# A nanobody against an Akkermansia DNA N-6-adenine-methyltransferase

Target sequence: MNTFNTPKTEKTTNVWLTPRYVLDLLGHFDVDPCAATVRPWDCARVNYTEADNGLLLPWEGRVWLNPPYGNEAEAFMERMSMHKDGGLALIFMRSDTRWFQRCVLSRARYLFLWKGRIRFCRPDGETHGNQPNAPSCLVAWDNTEAPLLYTLQNQGLGKVAAL

Starting nanobody: EVQLVESGGGLVQAGESLRLSCAASGSIFDAAMVGWYRQPPGKQREGVAAIVGESYIYYAESVKGRFAISKANAKNTVYLQMNSLRPEDTAVYYCKVLRRGNDYWGQGTQVTVSS

This is the structural model for those sequences.
């Protein structure tokens, strides 16, 4: 879904960027394969934008994925679900979609279900005035992320669901 | 290990077509991505077309409407149909398979398009 909760919402007004406080909890990432062209901070050491065509570039190391929504989300999630050097995806809980069922429920090892909703930010870094009407989660396909996710649970930030 | 062998390259005139094949030594049905990349003379390798997951197909803007990627899982083969070829399509074309976290590359096949 490229416009969450409303199919008529403009893409430019509904760019949902990862807030700094979430990134600060998660440590360092090596690659962000779908970084926003206009962004208030880098989520990783290497940041591929749409112009770079990050889906086809090397993803070396720990990956941070906040995928674009719509038809491209499935492609990024398919690739991420096969990535073996660790990483996390931040996605909305659209468990009824085929790619969620295949890439997340069938292939992932852990979900982290946030206590409360993440407040996404705009390209200028300010909290978005029009927040998505869906909960989000972190997804891990690799056991190397488990200690971090259980640490977040122990801090009261949410719950781990082992898959 | 998966070994990839490309074939179907050659010298053609502008406007003609070629079909590239990439034969894999092992199964590709569970590959996260299969694709074609090319390296034009004196330039870096660039992505041309890919099948990602079960059904998502990507094309570089420069080849949309002219090239078509497909795969035959039963034959462990990936294809690239290249129509309306242009001199700027001249390159070594490489097949790539991403499977179980590993990138496998073929040795490449030369495509040369004369004006």
């Amino acid at each position: 879904m490229n416009t969450f909760n409303t199919p008529k919402t403009e893409k430019t007004t509904n760019v949902w960027l990862t807030p700094r406080y979430v990134l600060d909890l998660l440590g360092h990432f090596d690659v962000d394969p779908c970084a926003a062209t206009v962004r208030p901070w880098d989520c990783a050491r290497v940041n591929y934008t749409e112009a770079d065509n990050g889906l086809l570039l090397p993803w070396e190391g720990r990956v941070w994925l906040n995928p674009p929504y719509g038809n491209e989300a499935e492609a990024f999630m398919e690739r991420m679900s096969m990535h073996k050097d660790g990483g996390l995806a931040l996605i909305f809980m659209r468990s009824d979609t085929r790619w969620f069922q295949r890439c997340v429920l069938s292939r992932a090892r852990y979900l982290f279900l946030w206590k409360g909703r993440i407040r996404f930010c705009r390209p200028d870094g300010e909290t978005h005035g029009n927040q998505p009407n869906a909960p989000s989660c972190l997804v891990a396909w690799d056991n190397t992320e488990a200690p971090l996710l259980y640490t977040l649970q122990n801090q009261g930030l949410g719950k781990v669901a082992a898959l | 290990e998966v070994q990839l062998v490309e074939s179907g390259g050659g010298l053609v005139q502008a406007g003609e077509s070629l079909r590239l094949s990439c034969a894999a030594s092992g199964s590709i049905f569970d590959a996260a991505m299969v694709g074609w990349y090319r390296q034009p003379p004196g330039k870096q390798r660039e992505g041309v077309a890919a099948i990602v997951g079960e059904s998502y197909i990507y094309y570089a803007e420069s080849v949309k409407g002219r090239f078509a990627i497909s795969k035959a899982n039963a034959k462990n083969t990936v294809y690239l149909q290249m129509n309306s070829l242009r001199p700027e399509d001249t390159a070594v074309y490489y097949c790539k398979v991403l499977r179980r976290g590993n990138d496998y590359w073929g040795q490449g096949t030369q495509v040369t398009v004369s004006s």

The site on this methyltransferase was largely helical, with nonpolar Leu55, Leu56, Ala75 and Met82 lying among charged residues such as Glu72, Glu78, Arg79 and Lys84. The nanobody met it with all three binding loops (CDR1, CDR2 and CDR3) and with framework Tyr37, which hydrogen-bonded to the backbone of target Leu56.

Residues are numbered sequentially along each chain, without an antibody numbering scheme. All structures and outcomes are model predictions, and experiments might show otherwise.

## 1. Positions 53 and 56

The first candidate, with tyrosine in place of Gly53 and phenylalanine in place of Tyr56 in CDR2, came out behind the starting design in the prediction. Gly53 had only grazed target Glu78, while Tyr56 had rested against target Leu55, Asn71, Glu72 and Ala75. The model could not place the candidate reliably, leaving no new contacts to explain the loss.

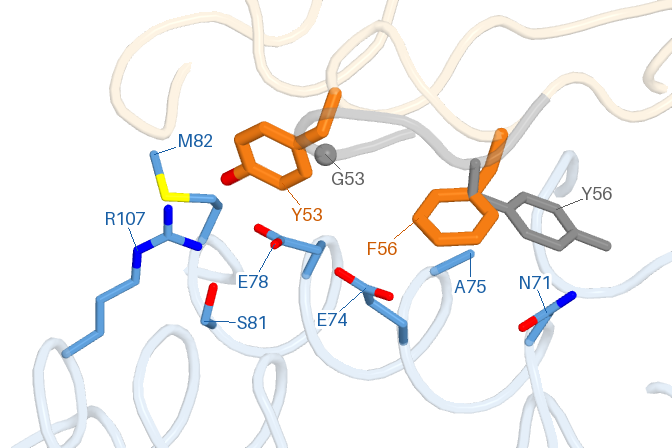
Tyrosine for Gly53 and phenylalanine for Tyr56 near target Asn71, Ala75 and Glu78, with old side chains gray, new ones orange and target residues blue. The close-ups each come from a single predicted structure, whose polar contacts are dashed; the description keeps to bonds found in a majority of the models.

## 2. Positions 52 and 56

Serine in place of Val52, with alanine in place of Tyr56, was expected to hurt. Both original CDR2 residues had covered target Leu55 and Ala75. No dependable pose emerged, though smaller side chains would plausibly bury less of that nonpolar patch.

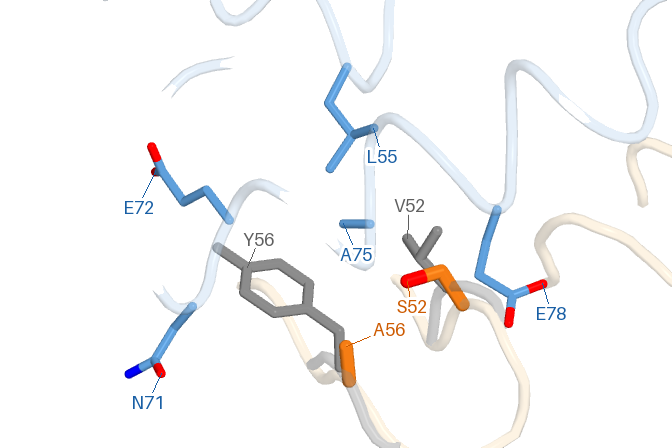
Serine for Val52 and alanine for Tyr56, overlaid on the earlier pose beside target Leu55, Glu72 and Ala75.

## 3. Position 98

With proline in place of Leu98 in CDR3, computed binding went down. Leucine had lain against target Arg79, and the candidate's placement was uncertain. Proline restricts the backbone and lacks an amide hydrogen, so it may have disturbed the loop.

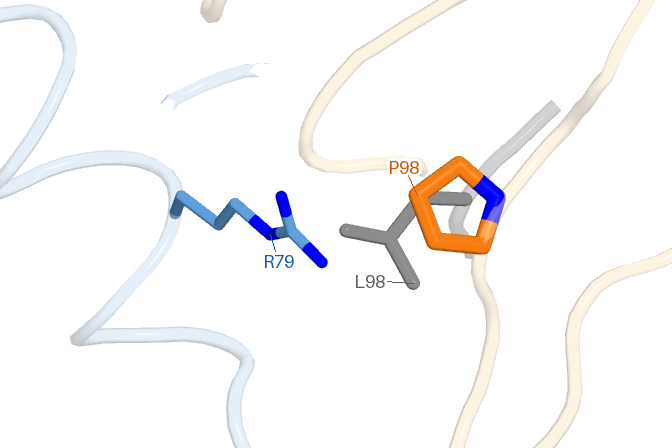
Proline for Leu98, overlaid on the earlier pose beside target Arg79.

## 4. Positions 53 and 58

Alanine in place of Gly53 and arginine in place of Tyr58 left computed binding about level. Alanine met target Glu74 and Glu78. Arginine kept tyrosine's hydrogen bond to target Asn53 and contact with Leu56, and also reached Leu55. However, binder Glu54 lost its salt bridge to target Arg102, perhaps offsetting these gains. The starting nanobody remained the best design so far.

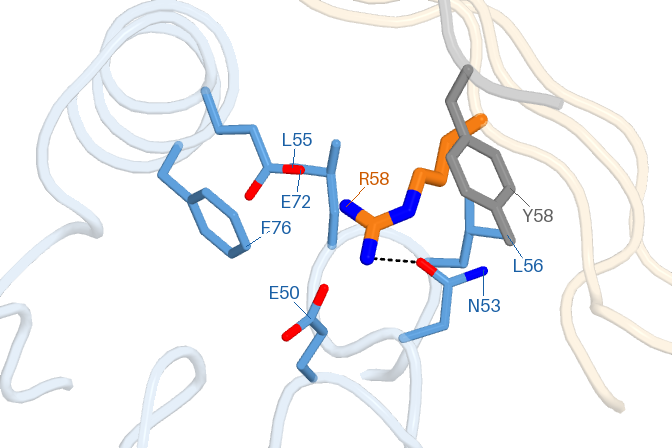
Arginine for Tyr58, with target Asn53, Leu55 and Leu56.

## 5. Positions 33 and 101

A candidate with leucine in place of Met33 in CDR1 and phenylalanine in place of Gly101 in CDR3 was expected to be a stronger binder. Methionine had pressed against target Leu56, whereas leucine only brushed Leu55 and Leu56. Position 101, previously in faint contact with target Met82 and Lys84, now hydrogen-bonded to Lys84 through its backbone. Replacing a flexible glycine may have steadied the loop, but neither substitution was tested alone. Both were carried forward.

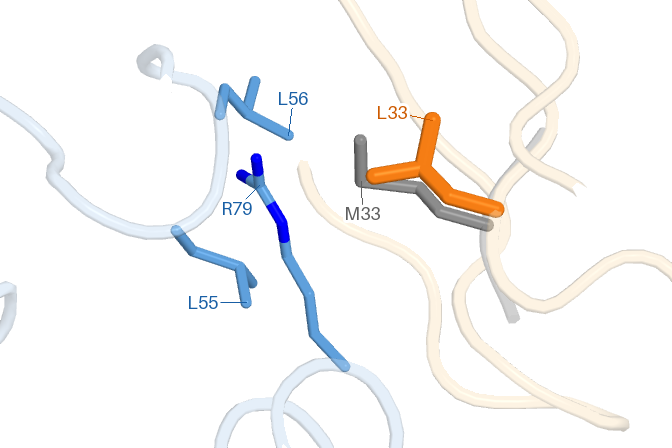
Leucine for Met33, with target Leu55, Leu56 and Arg79.

## 6. Positions 58 and 99

Computed binding went up sharply with valine in place of Tyr58 in CDR2 and lysine in place of Arg99 in CDR3. Valine kept contact with target Leu56 but gave up Asn53, which instead hydrogen-bonded to the backbone of binder Tyr59. Lys99 skimmed target Met82, where arginine had lacked a steady partner.

The smaller residue at 58 may have let the CDR2 backbone approach the target, although the credit could not be divided. The gain came even as binder Tyr37 lost its packing against target Leu56, and binder Phe101 its bond to target Lys84. This became the best design so far.

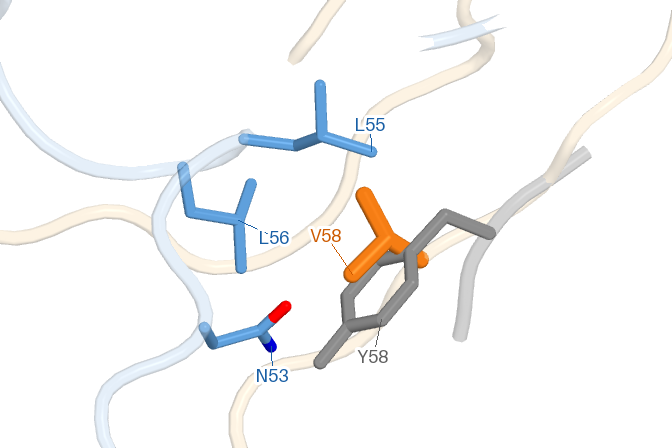
Valine for Tyr58, with target Asn53, Leu55 and Leu56.

## 7. Position 102

Alanine in place of Asn102 in CDR3 made little difference to the prediction. Although the asparagine had bonded to target Lys84 in the starting design, it had no lasting contact by this stage, and alanine made none either. The substitution was not kept.

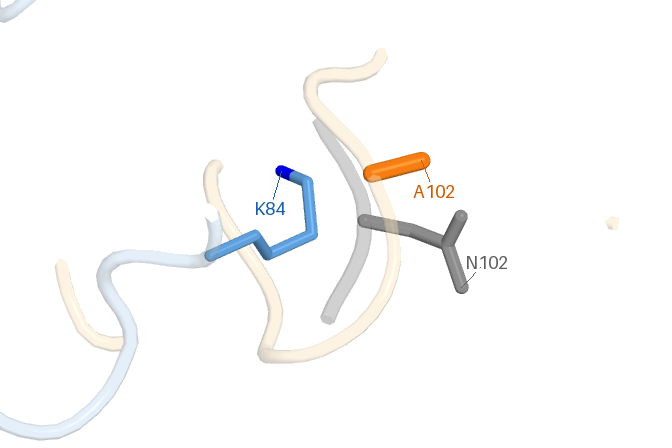
Alanine for Asn102, with target Lys84.

## 8. Positions 30 and 58

Tryptophan in place of Asp30 in CDR1, together with isoleucine in place of Val58, came out far behind in the prediction. Tryptophan, like aspartate, scarcely reached target Met82, while isoleucine retained target Leu56 and added Asn53. These contacts did not explain so large a drop, and the pair was discarded.

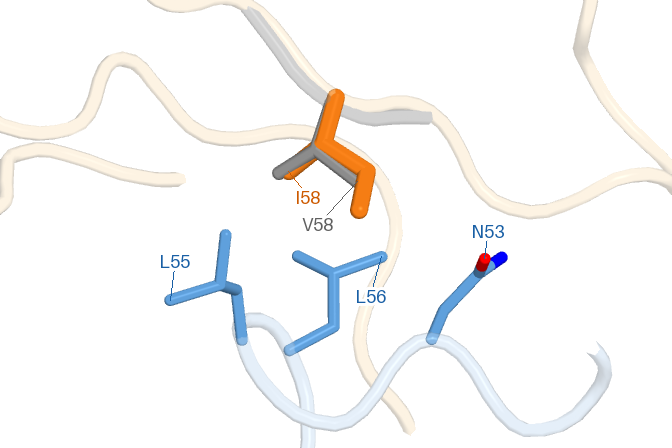
Isoleucine for Val58, with target Asn53, Leu55 and Leu56.

## 9. Positions 32 and 56

With lysine in place of Ala32 in CDR1 and asparagine in place of Tyr56, the nanobody was much less likely to bind, by the model. Position 32 still touched target Met82. Asparagine, however, met only target Glu74 and Ala75, losing the ring's contacts with Leu55, Asn71 and Glu72. Binder Val52 also shifted from target Leu55 and Ala75 to Arg79. Losing the ring may have unseated CDR2, though the lysine could have contributed. Neither was retained.

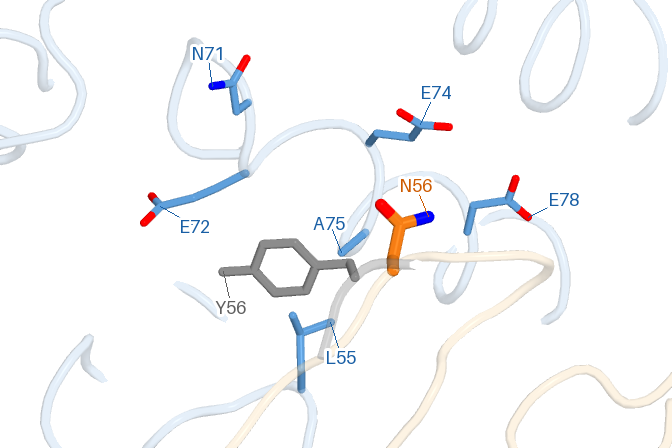
Asparagine for Tyr56, with target Leu55, Asn71, Glu72, Glu74 and Ala75.

## 10. Position 98

Glutamate in place of Leu98 was expected to help. Leucine had leaned on target Arg79 and Met82, whereas glutamate formed a salt bridge with Arg79. A negative charge probably suited this spot because binder Lys96 also held a positive charge near that arginine. Binder Leu33 gained contact with target Arg79, and binder Asp103 formed a salt bridge with target Lys84, although binder Tyr56 slipped off target Asn71. The glutamate was carried forward.

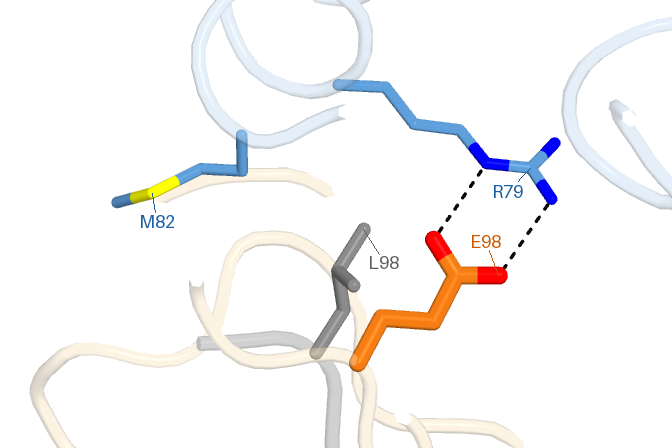
Glutamate for Leu98, with target Arg79 and Met82.

## 11. Position 56

Phenylalanine in place of Tyr56, this time alone, came out about even in the prediction. Both rings covered target Leu55, Glu72 and Ala75, suggesting that the hydroxyl mattered little here. By inference, Tyr53 was the likelier liability in the first candidate. Tyr56 stayed.

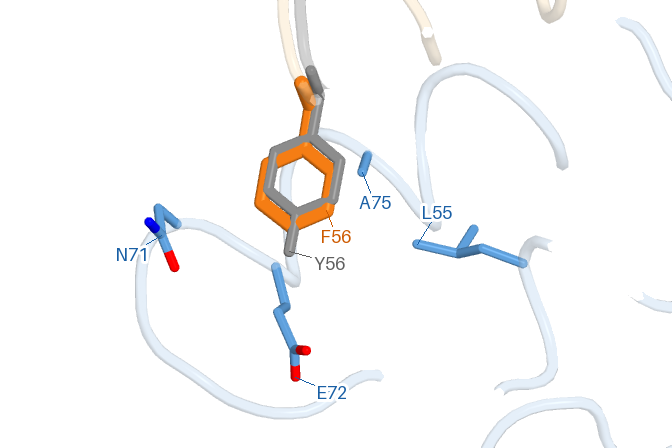
Phenylalanine for Tyr56, with target Leu55, Asn71, Glu72 and Ala75.

## 12. Position 53

Serine in place of Gly53 was expected to give a far weaker binder. Serine sat against target Glu78, which glycine had hardly touched. Because alanine had been tolerated in an earlier pair, merely adding a side chain seemed an incomplete explanation. A poorly accommodated hydroxyl was possible, but the contacts did not establish it. Glycine was retained.

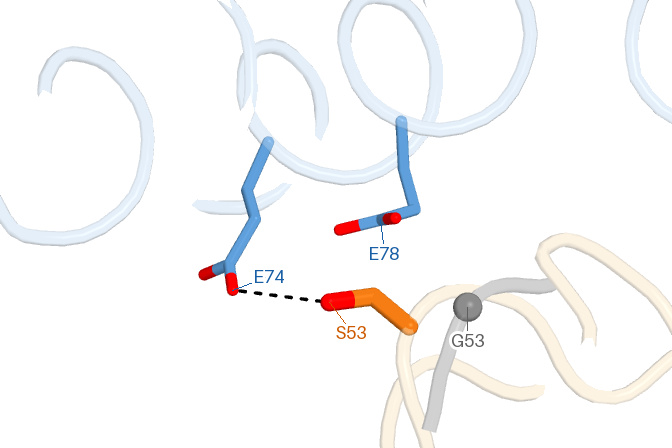
Serine for Gly53, with target Glu74 and Glu78.

## 13. Position 100

Tryptophan in place of Arg100 in CDR3 came out ahead in the prediction. Arginine had touched target Met82 and hydrogen-bonded to the backbone of Arg107, but lay near the like charge of target Arg109. Tryptophan settled against Met82 and Arg107, plausibly providing a broad surface without that repulsion. Binder Phe101 gained packing with target Met82, as did binder Glu98 with target Arg79, while the salt bridge from binder Asp103 to target Lys84 became a simple contact. This candidate became the best design so far.

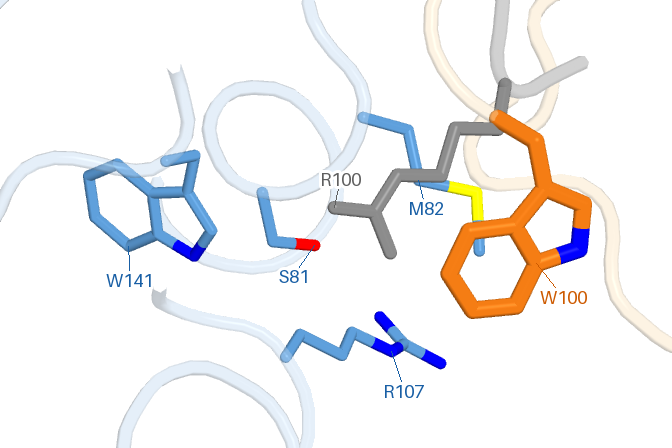
Tryptophan for Arg100, with target Ser81, Met82, Arg107 and Trp141.

## 14. Positions 54 and 101

Computed binding went down with aspartate in place of Glu54 in CDR2 and glycine in place of Phe101. Glu54 had no steady partner by then, whereas aspartate formed salt bridges with target Arg98 and Arg102. Glycine preserved a backbone hydrogen bond with target Met82 but lost the ring's packing against Met82 and Trp141. Binder Glu98 and Asp103 lost packing too. A looser CDR3 may have outweighed the new salt bridges, and neither substitution was kept.

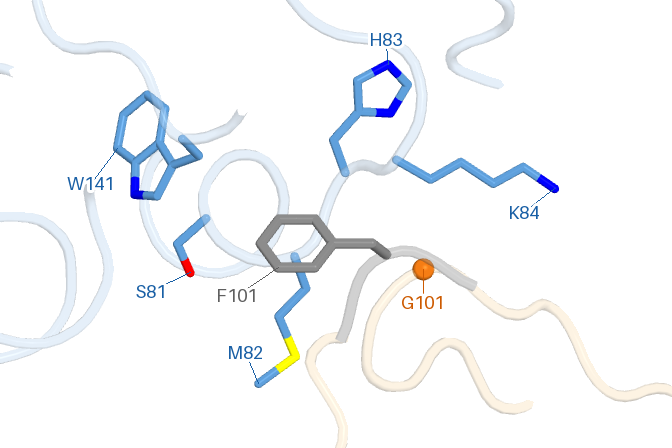
Glycine for Phe101, with target Met82, Lys84 and Trp141.

## 15. Positions 52 and 56

Histidine in place of Val52, with phenylalanine in place of Tyr56, was expected to hurt greatly. Valine had fitted against target Leu55 and Ala75, and the model found no trustworthy pose for the candidate. The larger, more polar histidine was the likelier cause, since phenylalanine alone had been tolerated. Tyr56 had since acquired a hydrogen bond to target Glu72, however, so losing its hydroxyl may also have mattered.

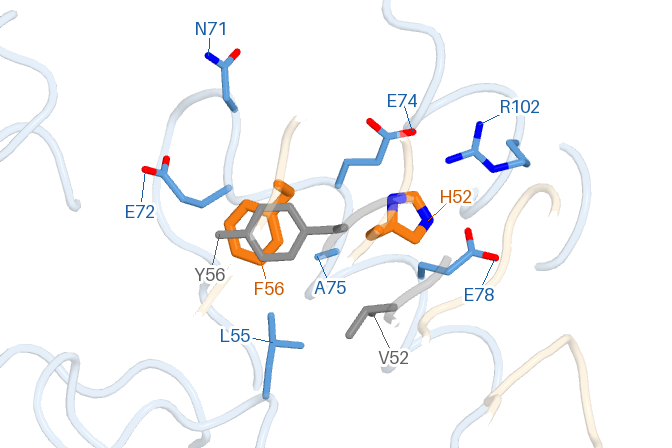
Histidine for Val52 and phenylalanine for Tyr56, overlaid on the earlier pose beside target Leu55, Glu72 and Ala75.

## The resulting design and the target's preferences

Candidate 13 was the best overall, carrying Leu33, Val58, Glu98, Lys99, Trp100 and Phe101. It was expected to be a far stronger binder than the starting nanobody, and its interface was modelled with confidence.

Final sequence: EVQLVESGGGLVQAGESLRLSCAASGSIFDAALVGWYRQPPGKQREGVAAIVGESYIVYAESVKGRFAISKANAKNTVYLQMNSLRPEDTAVYYCKVEKWFNDYWGQGTQVTVSS

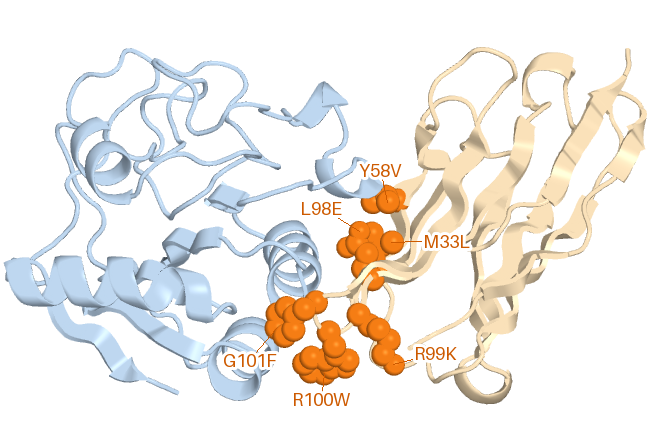
The whole final complex, with the target pale blue, the binder pale orange and side chains that differ from the start as orange spheres.

In CDR2, the predictions favored a compact nonpolar residue at 52 and an aromatic ring at 56, together covering target Leu55 and Ala75. Valine at 58, introduced alongside Lys99, rested on target Leu56 while the neighboring backbone bonded to target Asn53. In CDR3, they favored a negative charge at 98 opposite target Arg79, and aromatic residues at 100 and 101 around target Met82, Arg107 and Trp141.

The predictions argued against serine at 53 and proline at 98. Less certainly, because the substitutions came in pairs, they disfavored polar residues at 52, tyrosine at 53, losing the ring at 56 or 101, and tryptophan at 30 combined with isoleucine at 58. Extra contacts, even salt bridges, did not reliably raise computed binding.